# Substitutions in a minibinder against an Aneurinibacillus protein

The target was the colicin D immunity protein domain-containing protein from Aneurinibacillus.

Target sequence (possibly a single domain): MNEEMKKLIQKYLNNEIDIESFSYDFPSLVYDWKHDDVPEEIVDAVGDISEACCNYEPNDDIRAEDEMYLNEKQVRKITEEKYNLILNLGKK

Starting binder sequence: NELKEVVEELVEEAKGMSHKELRAFVREYMRDELEEVEELLEKYLEAKEAGDEDAKKLRKQFRFANWGFNFLVKILLRMIRAALAAEEAAAQ

Structure prediction before any mutation:
């Protein structure tokens, strides 16, 4: 995970940017990400955050139509869990 | 730029669509890209069931293709919704 991605997650978790901004900006960084040298577990964790962002749907009626859609609470929880996992893997 | 041209082409047809209809419409527009992702998923599942060593590589290829596809759908939906809102505001 590069420094740009780390900064963006930190801004979101510290409430410096909202879910709308985070849910578009983070997948954008992942889309262009060069990860050939990155351990698979970290790549997977970053991807899980990006997938959660892509599945974020603020409209309750649309979200009720498919269990794949996530509300903000779910996206934040996944982001926190996977970011902590990434930090722990980097300590090794 | 290229996405903006696509959005301009699609906006007239998208008028009056529900959110569910619009998502299906964008996914149909991107049908070739979706088929590529689905082919990777099938290859991965076959390799996984067979215990093939290539399963891990195919999983990674599928996940990246799937993340890229989902991100582009999300971006197109956002741009189409914004264009429809702008046309509504201008009509007033």
């Amino acid at each position: 995970m590069n420094e740009e991605m780390k900064k963006l997650i930190q801004k979101y978790l510290n409430n410096e940017i909202d879910i709308e901004s985070f849910s578009y900006d983070f997948p954008s960084l992942v889309y262009d990400w060069k990860h050939d040298d990155v351990p698979e577990e970290i790549v997977d964790a970053v991807g899980d955050i990006s997938e959660a962002c892509c599945n974020y749907e603020p409209n309750d009626d649309i979200r009720a139509e498919d269990e794949m859609y996530l509300n903000e609470k779910q996206v934040r929880k996944i982001t926190e869990e996977k970011y902590n996992l990434i930090l722990n893997l980097g300590k090794k | 730029n290229e996405l903006k041209e696509v959005v301009e082409e699609l906006v007239e047809e998208a008028k009056g669509m529900s959110h569910k209809e619009l998502r299906a419409f964008v996914r149909e527009y991107m049908r070739d890209e979706l088929e590529e992702v689905e082919e990777l998923l099938e290859k991965y599942l076959e390799a996984k069931e067979a215990g093939d060593e290539d399963a891990k590589k195919l999983r990674k290829q599928f996940r990246f293709a799937n993340w890229g596809f989902n991100f582009l759908v999300k971006i197109l939906l956002r741009m189409i919704r914004a264009a429809l809102a702008a046309e509504e505001a201008a009509a007033q």

All structures and binding effects described here were computed, not measured.

## 1. R78L

Introducing R78L into helix 3 of the binder left its predicted affinity about level with the starting design, which served as the reference. The arginine had rested against target Y24, whereas leucine found no steady partner. That contact seemed dispensable here, although contacts also shifted elsewhere. The substitution was not kept.

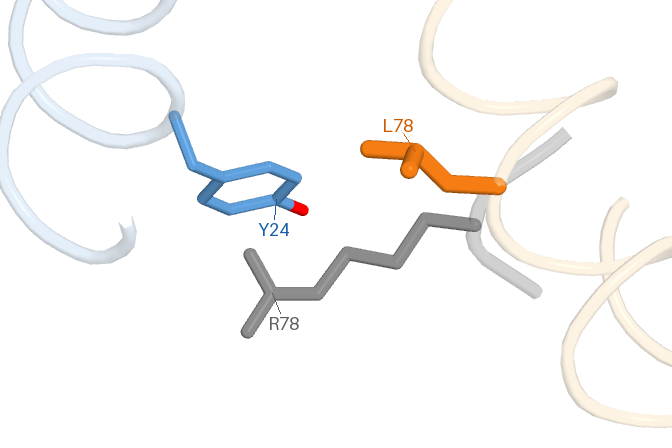
R78L beside target Y24, with the old side chain in gray, the new one in orange and the target in blue. These views use one predicted model apiece and draw its polar contacts as dashes; a bond that most other predictions lack is treated as absent in the text.

## 2. K74N and R78E

Against the target, K74N with R78E made for a far worse predicted binder. In helix 3, K74 had touched target S23, Y24 and C54 and hydrogen-bonded to the backbone of target C53. The variant could not be placed reliably, so its contacts were unknown. Losing positive charge beside an acidic target may have hurt, but neither substitution could be blamed alone. Both were dropped.

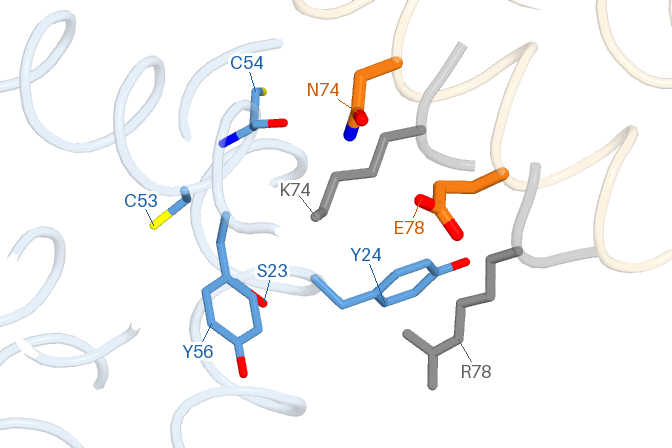
K74N and R78E with target S23, Y24, C53, C54 and Y56.

## 3. R63N

This design modeled R63N, which appeared to impair binding. From helix 3, R63 had formed salt bridges with target D44, D48 and E51. The shorter, neutral asparagine offered only a hydrogen bond to D44, probably leaving that acidic cluster without a countercharge. The reference stood.

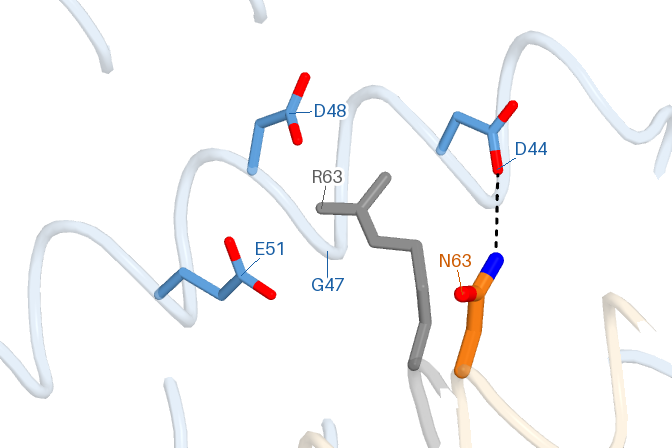
R63N with target D44, G47, D48 and E51.

## 4. H19M

The predicted consequence of H19M was largely preserved binding. At this helix 2 position, methionine lay against target I62 as histidine had, suggesting that the contact did not need a ring. H19 was retained.

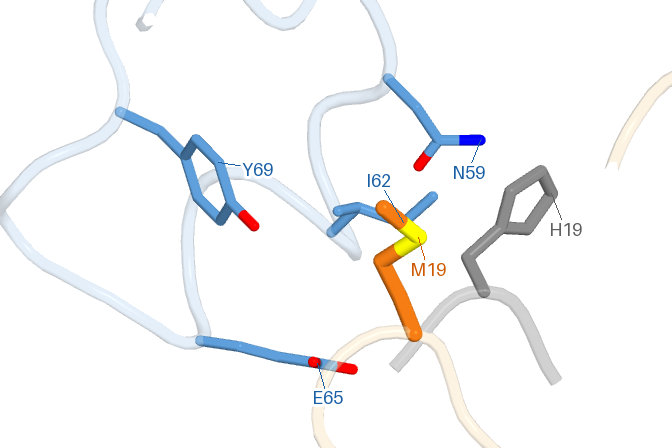
H19M with target N59, I62, E65 and Y69.

## 5. R63Q and N70H

Introducing R63Q and N70H into helix 3 decreased the binder's predicted affinity. Histidine kept the asparagine's contact with target C54, while glutamine replaced the salt bridges to the acidic cluster with a hydrogen bond to target D44. The resemblance to R63N pointed to the lost charge, though N70H was not tested alone. Neither was kept.

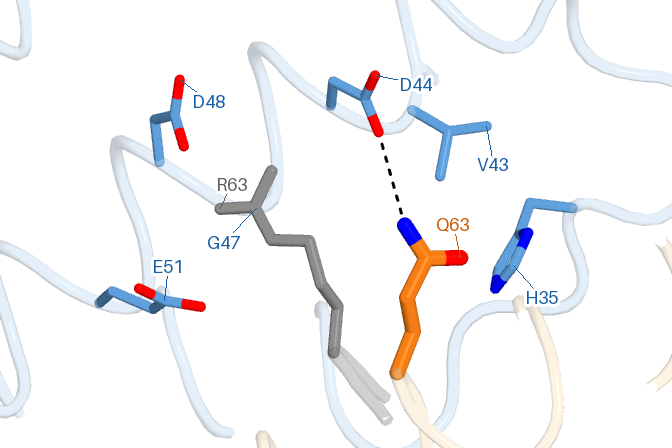
R63Q with target H35, V43, D44, G47, D48 and E51.

## 6. R63G and F71Y

R63G with F71Y, both in helix 3, made for a worse binder in the predictions. Binder F71 had sat against target P27, S28 and Y31, but no dependable model showed what tyrosine did there. Glycine has no side chain for salt bridges and tends to loosen helices, a plausible but unproven cause. The reference was unchanged.

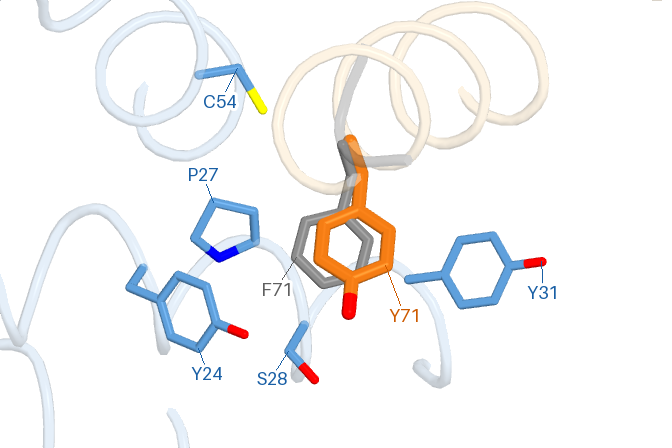
F71Y with target Y24, P27, S28, Y31 and C54.

## 7. R23W and F64Y

Modeled here were R23W in helix 2 and F64Y in helix 3, which together appeared to impair binding. Tryptophan touched and hydrogen-bonded to target Y69, as arginine had. Tyrosine stayed against target H35 and added a hydrogen bond to it, but lost the phenylalanine's contact with target V43. A hydroxyl may have suited this partly nonpolar site poorly, but the contacts did not single out a cause. Both were discarded.

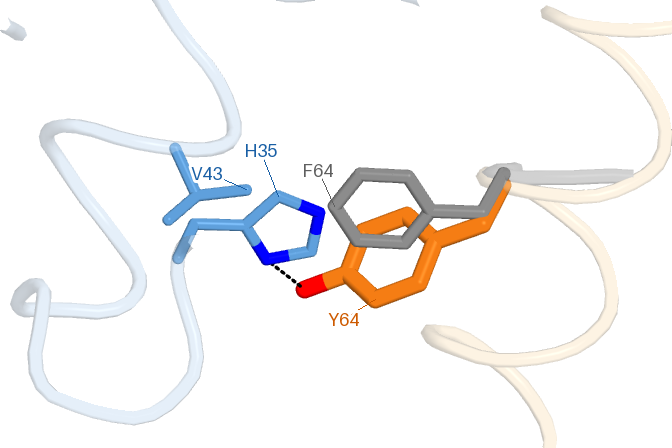
F64Y with target H35 and V43.

## 8. R63K

The computed consequence of R63K was weakened binding. Lysine kept the positive charge, yet only grazed target D44 and formed none of the arginine's salt bridges. Charge alone therefore seemed insufficient: spanning the acidic cluster probably took arginine's reach and broad guanidinium group. R63 stayed.

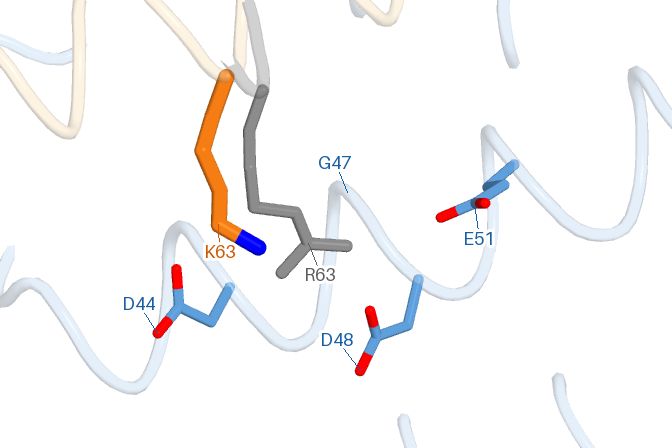
R63K with target D44, G47, D48 and E51.

## 9. F71Y

Introducing F71Y alone left predicted affinity essentially unchanged. The ring still lay against target P27, S28 and Y31, and a new hydrogen bond to S28 brought no evident benefit. This implicated R63G as the main liability in design 6. The reference kept F71.

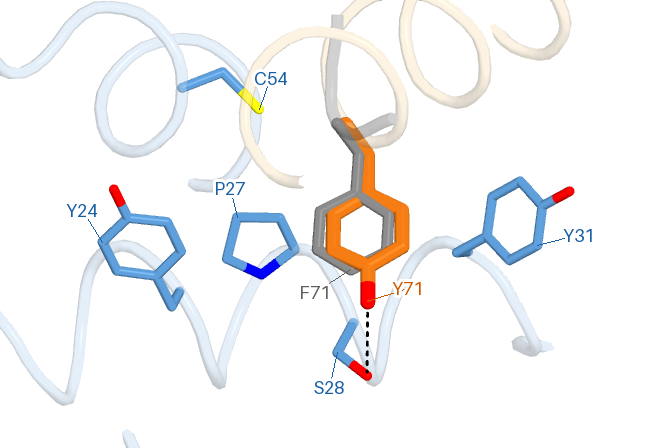
F71Y with target Y24, P27, S28, Y31 and C54.

## 10. R63P

Against the target, R63P made for a far worse predicted binder. No trustworthy bound arrangement emerged. Proline cannot form the arginine's salt bridges, and because it lacks a backbone amide hydrogen, it may also have distorted helix 3, which carried most of the interface. It was not adopted.

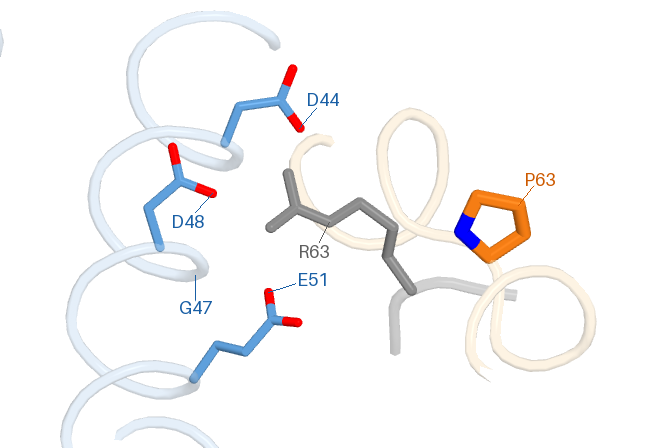
R63P laid onto the reference's pose, with target D44, G47, D48 and E51.

## 11. K60R

This design modeled K60R, which appeared to enhance binding. The helix 3 lysine had simply leaned on target H35. Arginine kept that contact, hydrogen-bonded to the H35 side chain and the backbone of target H35 and V38, reached target V43 and formed a salt bridge with target E40. Its guanidinium group likely suited this loop because it could engage backbone carbonyls and an acidic side chain together. This design became the reference.

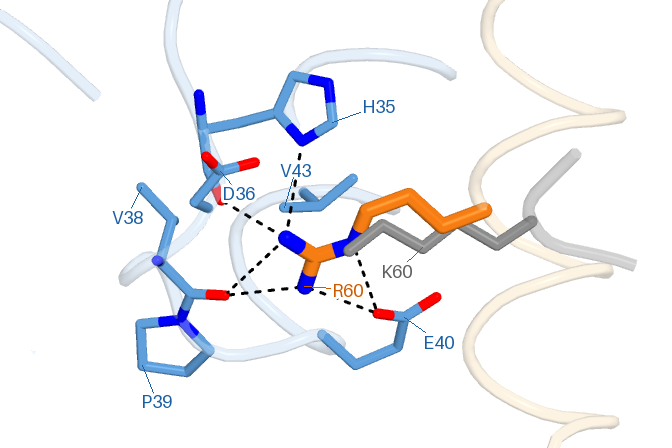
K60R with target H35, D36, V38, P39, E40 and V43.

## 12. W67L

The predicted consequence of W67L was strengthened binding. In helix 3, tryptophan had touched target V43 and G47 and hydrogen-bonded to target E51. Leucine sat against G47 and E51 without that bond. Binder R63 and F64 now also reached target G47, and R63 gained a hydrogen bond to the backbone of target D44, suggesting that the smaller side chain let its neighbors settle closer. W67L joined K60R in the reference.

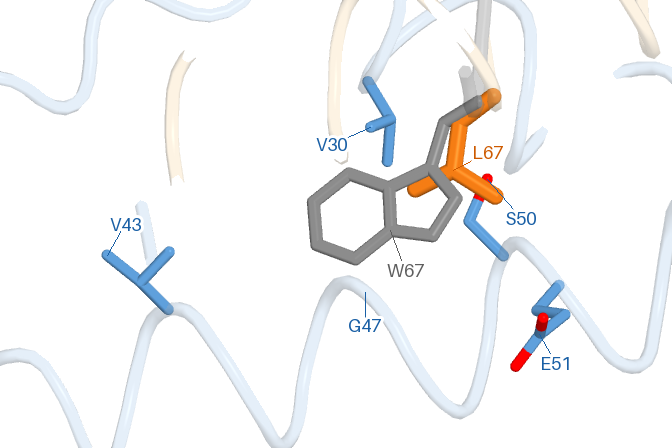
W67L with target V30, V43, G47, S50 and E51.

## 13. H19A

Introducing H19A into helix 2 left computed affinity about the same. In the reference, histidine touched target I62 and Y69 and hydrogen-bonded to Y69, whereas alanine reached only I62. Together with H19M, this suggested that the side chain contributed little. The reference stood.

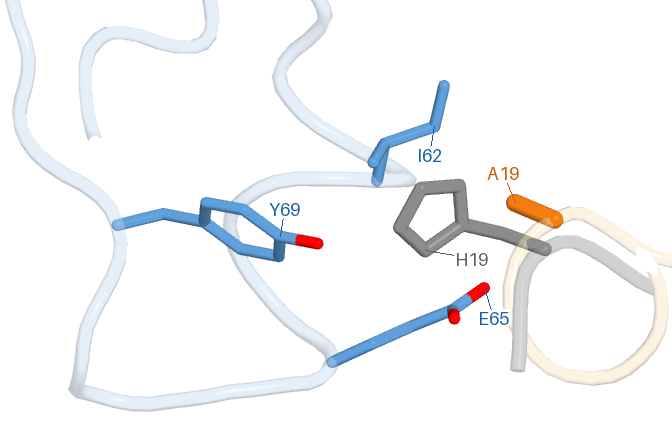
H19A with target I62, E65 and Y69.

## 14. L67E and F71H

L67E with F71H, both in helix 3, made for a far worse binder in the predictions. Glutamate hydrogen-bonded to target S50, but lost the leucine's contact with target G47 and brought a negative charge close to target E51. Histidine gave up the phenylalanine's contacts with target S28 and Y31, lying against target Y24, P27 and C54 and bonding to the Y24 backbone. Charge repulsion and poorer nonpolar packing may both have contributed. Neither substitution was kept.

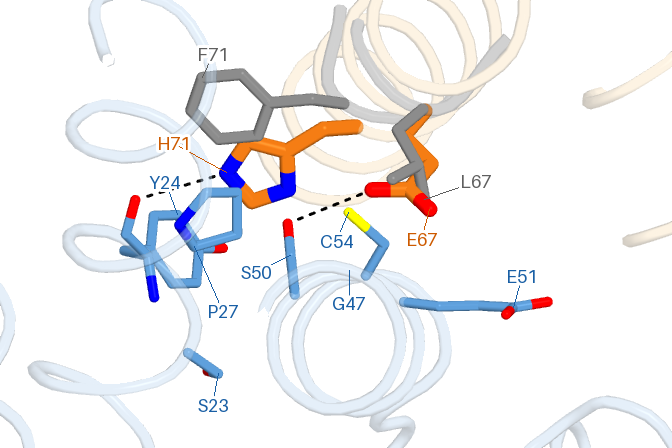
L67E and F71H with target S23, Y24, P27, G47, S50, E51 and C54.

## 15. F64N

Modeled in this case was F64N, and it appeared to impair binding. From helix 3, phenylalanine had nestled among target V30, W33, H35, V43 and G47. Asparagine made only a hydrogen bond to H35, which apparently could not repay the lost packing on this largely nonpolar patch. The reference was unchanged.

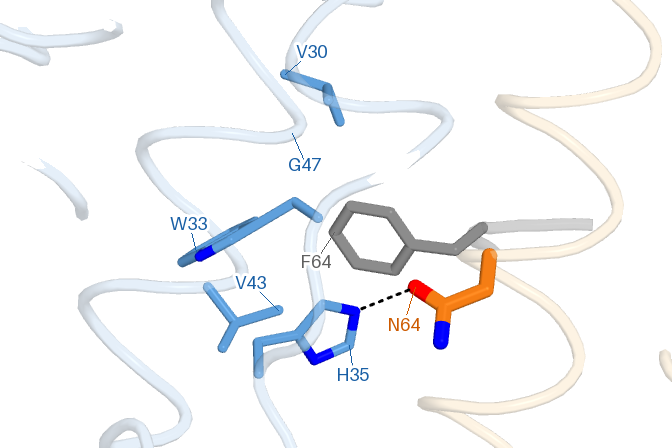
F64N with target V30, W33, H35, V43 and G47.

## 16. F64M and K74H

The predicted consequence of F64M with K74H, both in helix 3, was strengthened binding. Methionine kept position 64 nonpolar but touched only target W33 and H35. Histidine stayed against target C54 and hydrogen-bonded to its backbone, giving up the lysine's contact with target Y24 and its bonds to the backbone of target C53 and Y56. Binder R78 gained hydrogen bonds to target S23 and the backbone of target E20. These may have helped, but the contacts did not clearly explain the gain, and neither substitution could be credited alone. Both were carried forward.

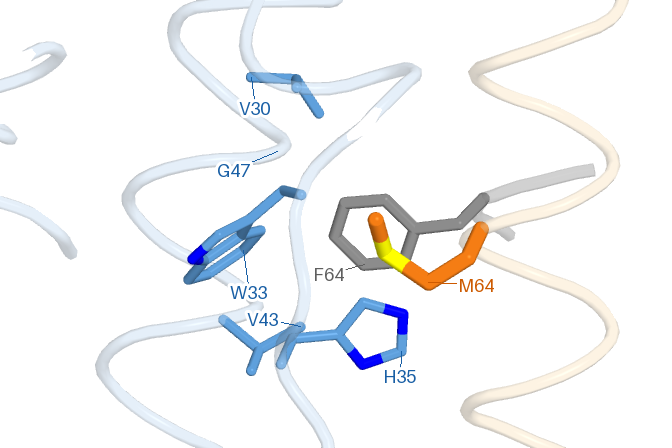
F64M with target V30, W33, H35, V43 and G47.

## Final design

Design 16 was the best overall. It carried K60R, F64M, W67L and K74H, and was predicted to bind far better than the starting design.

Final binder sequence: NELKEVVEELVEEAKGMSHKELRAFVREYMRDELEEVEELLEKYLEAKEAGDEDAKKLRRQFRMANLGFNFLVHILLRMIRAALAAEEAAAQ

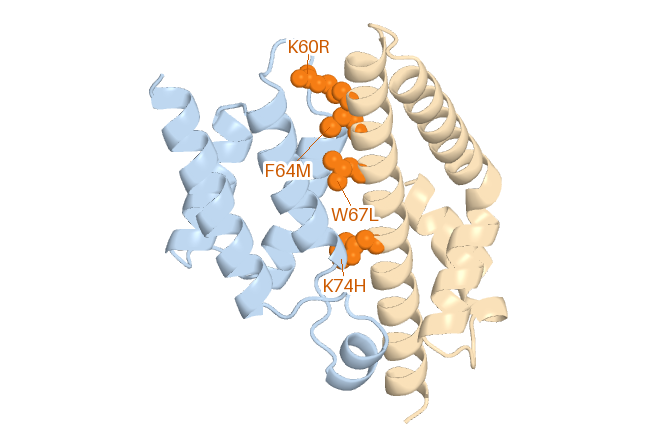
The whole final complex, with the target in pale blue, the binder in pale orange and the side chains that differ from the start as orange spheres.

## What the target wanted from a binder

The predictions favored an interface carried by binder helix 3, with arginines facing the target's acidic residues. Binder R63 spanned target D44, D48 and E51, and every design that replaced it fared worse, even with lysine. Arginine also outperformed lysine at binder position 60, beside target E40 and the loop holding H35 and V38.

Nonpolar side chains were favored further along the helix. Leucine was preferred to tryptophan at binder position 67, over target G47, and phenylalanine or tyrosine served at position 71, against target P27, S28 and Y31. Position 64 accommodated phenylalanine or methionine beside target W33 and H35. Methionine was tested only alongside histidine at position 74, facing target C54, and that pair was preferred. Binder position 19 tolerated change, as did position 78 when given leucine in the starting design.

The predictions argued against proline or glycine at binder position 63 and against trading nonpolar packing for a hydrogen bond at position 64. They also disfavored designs that added glutamate at position 67 or 78 facing this acidic target, although each came with another substitution.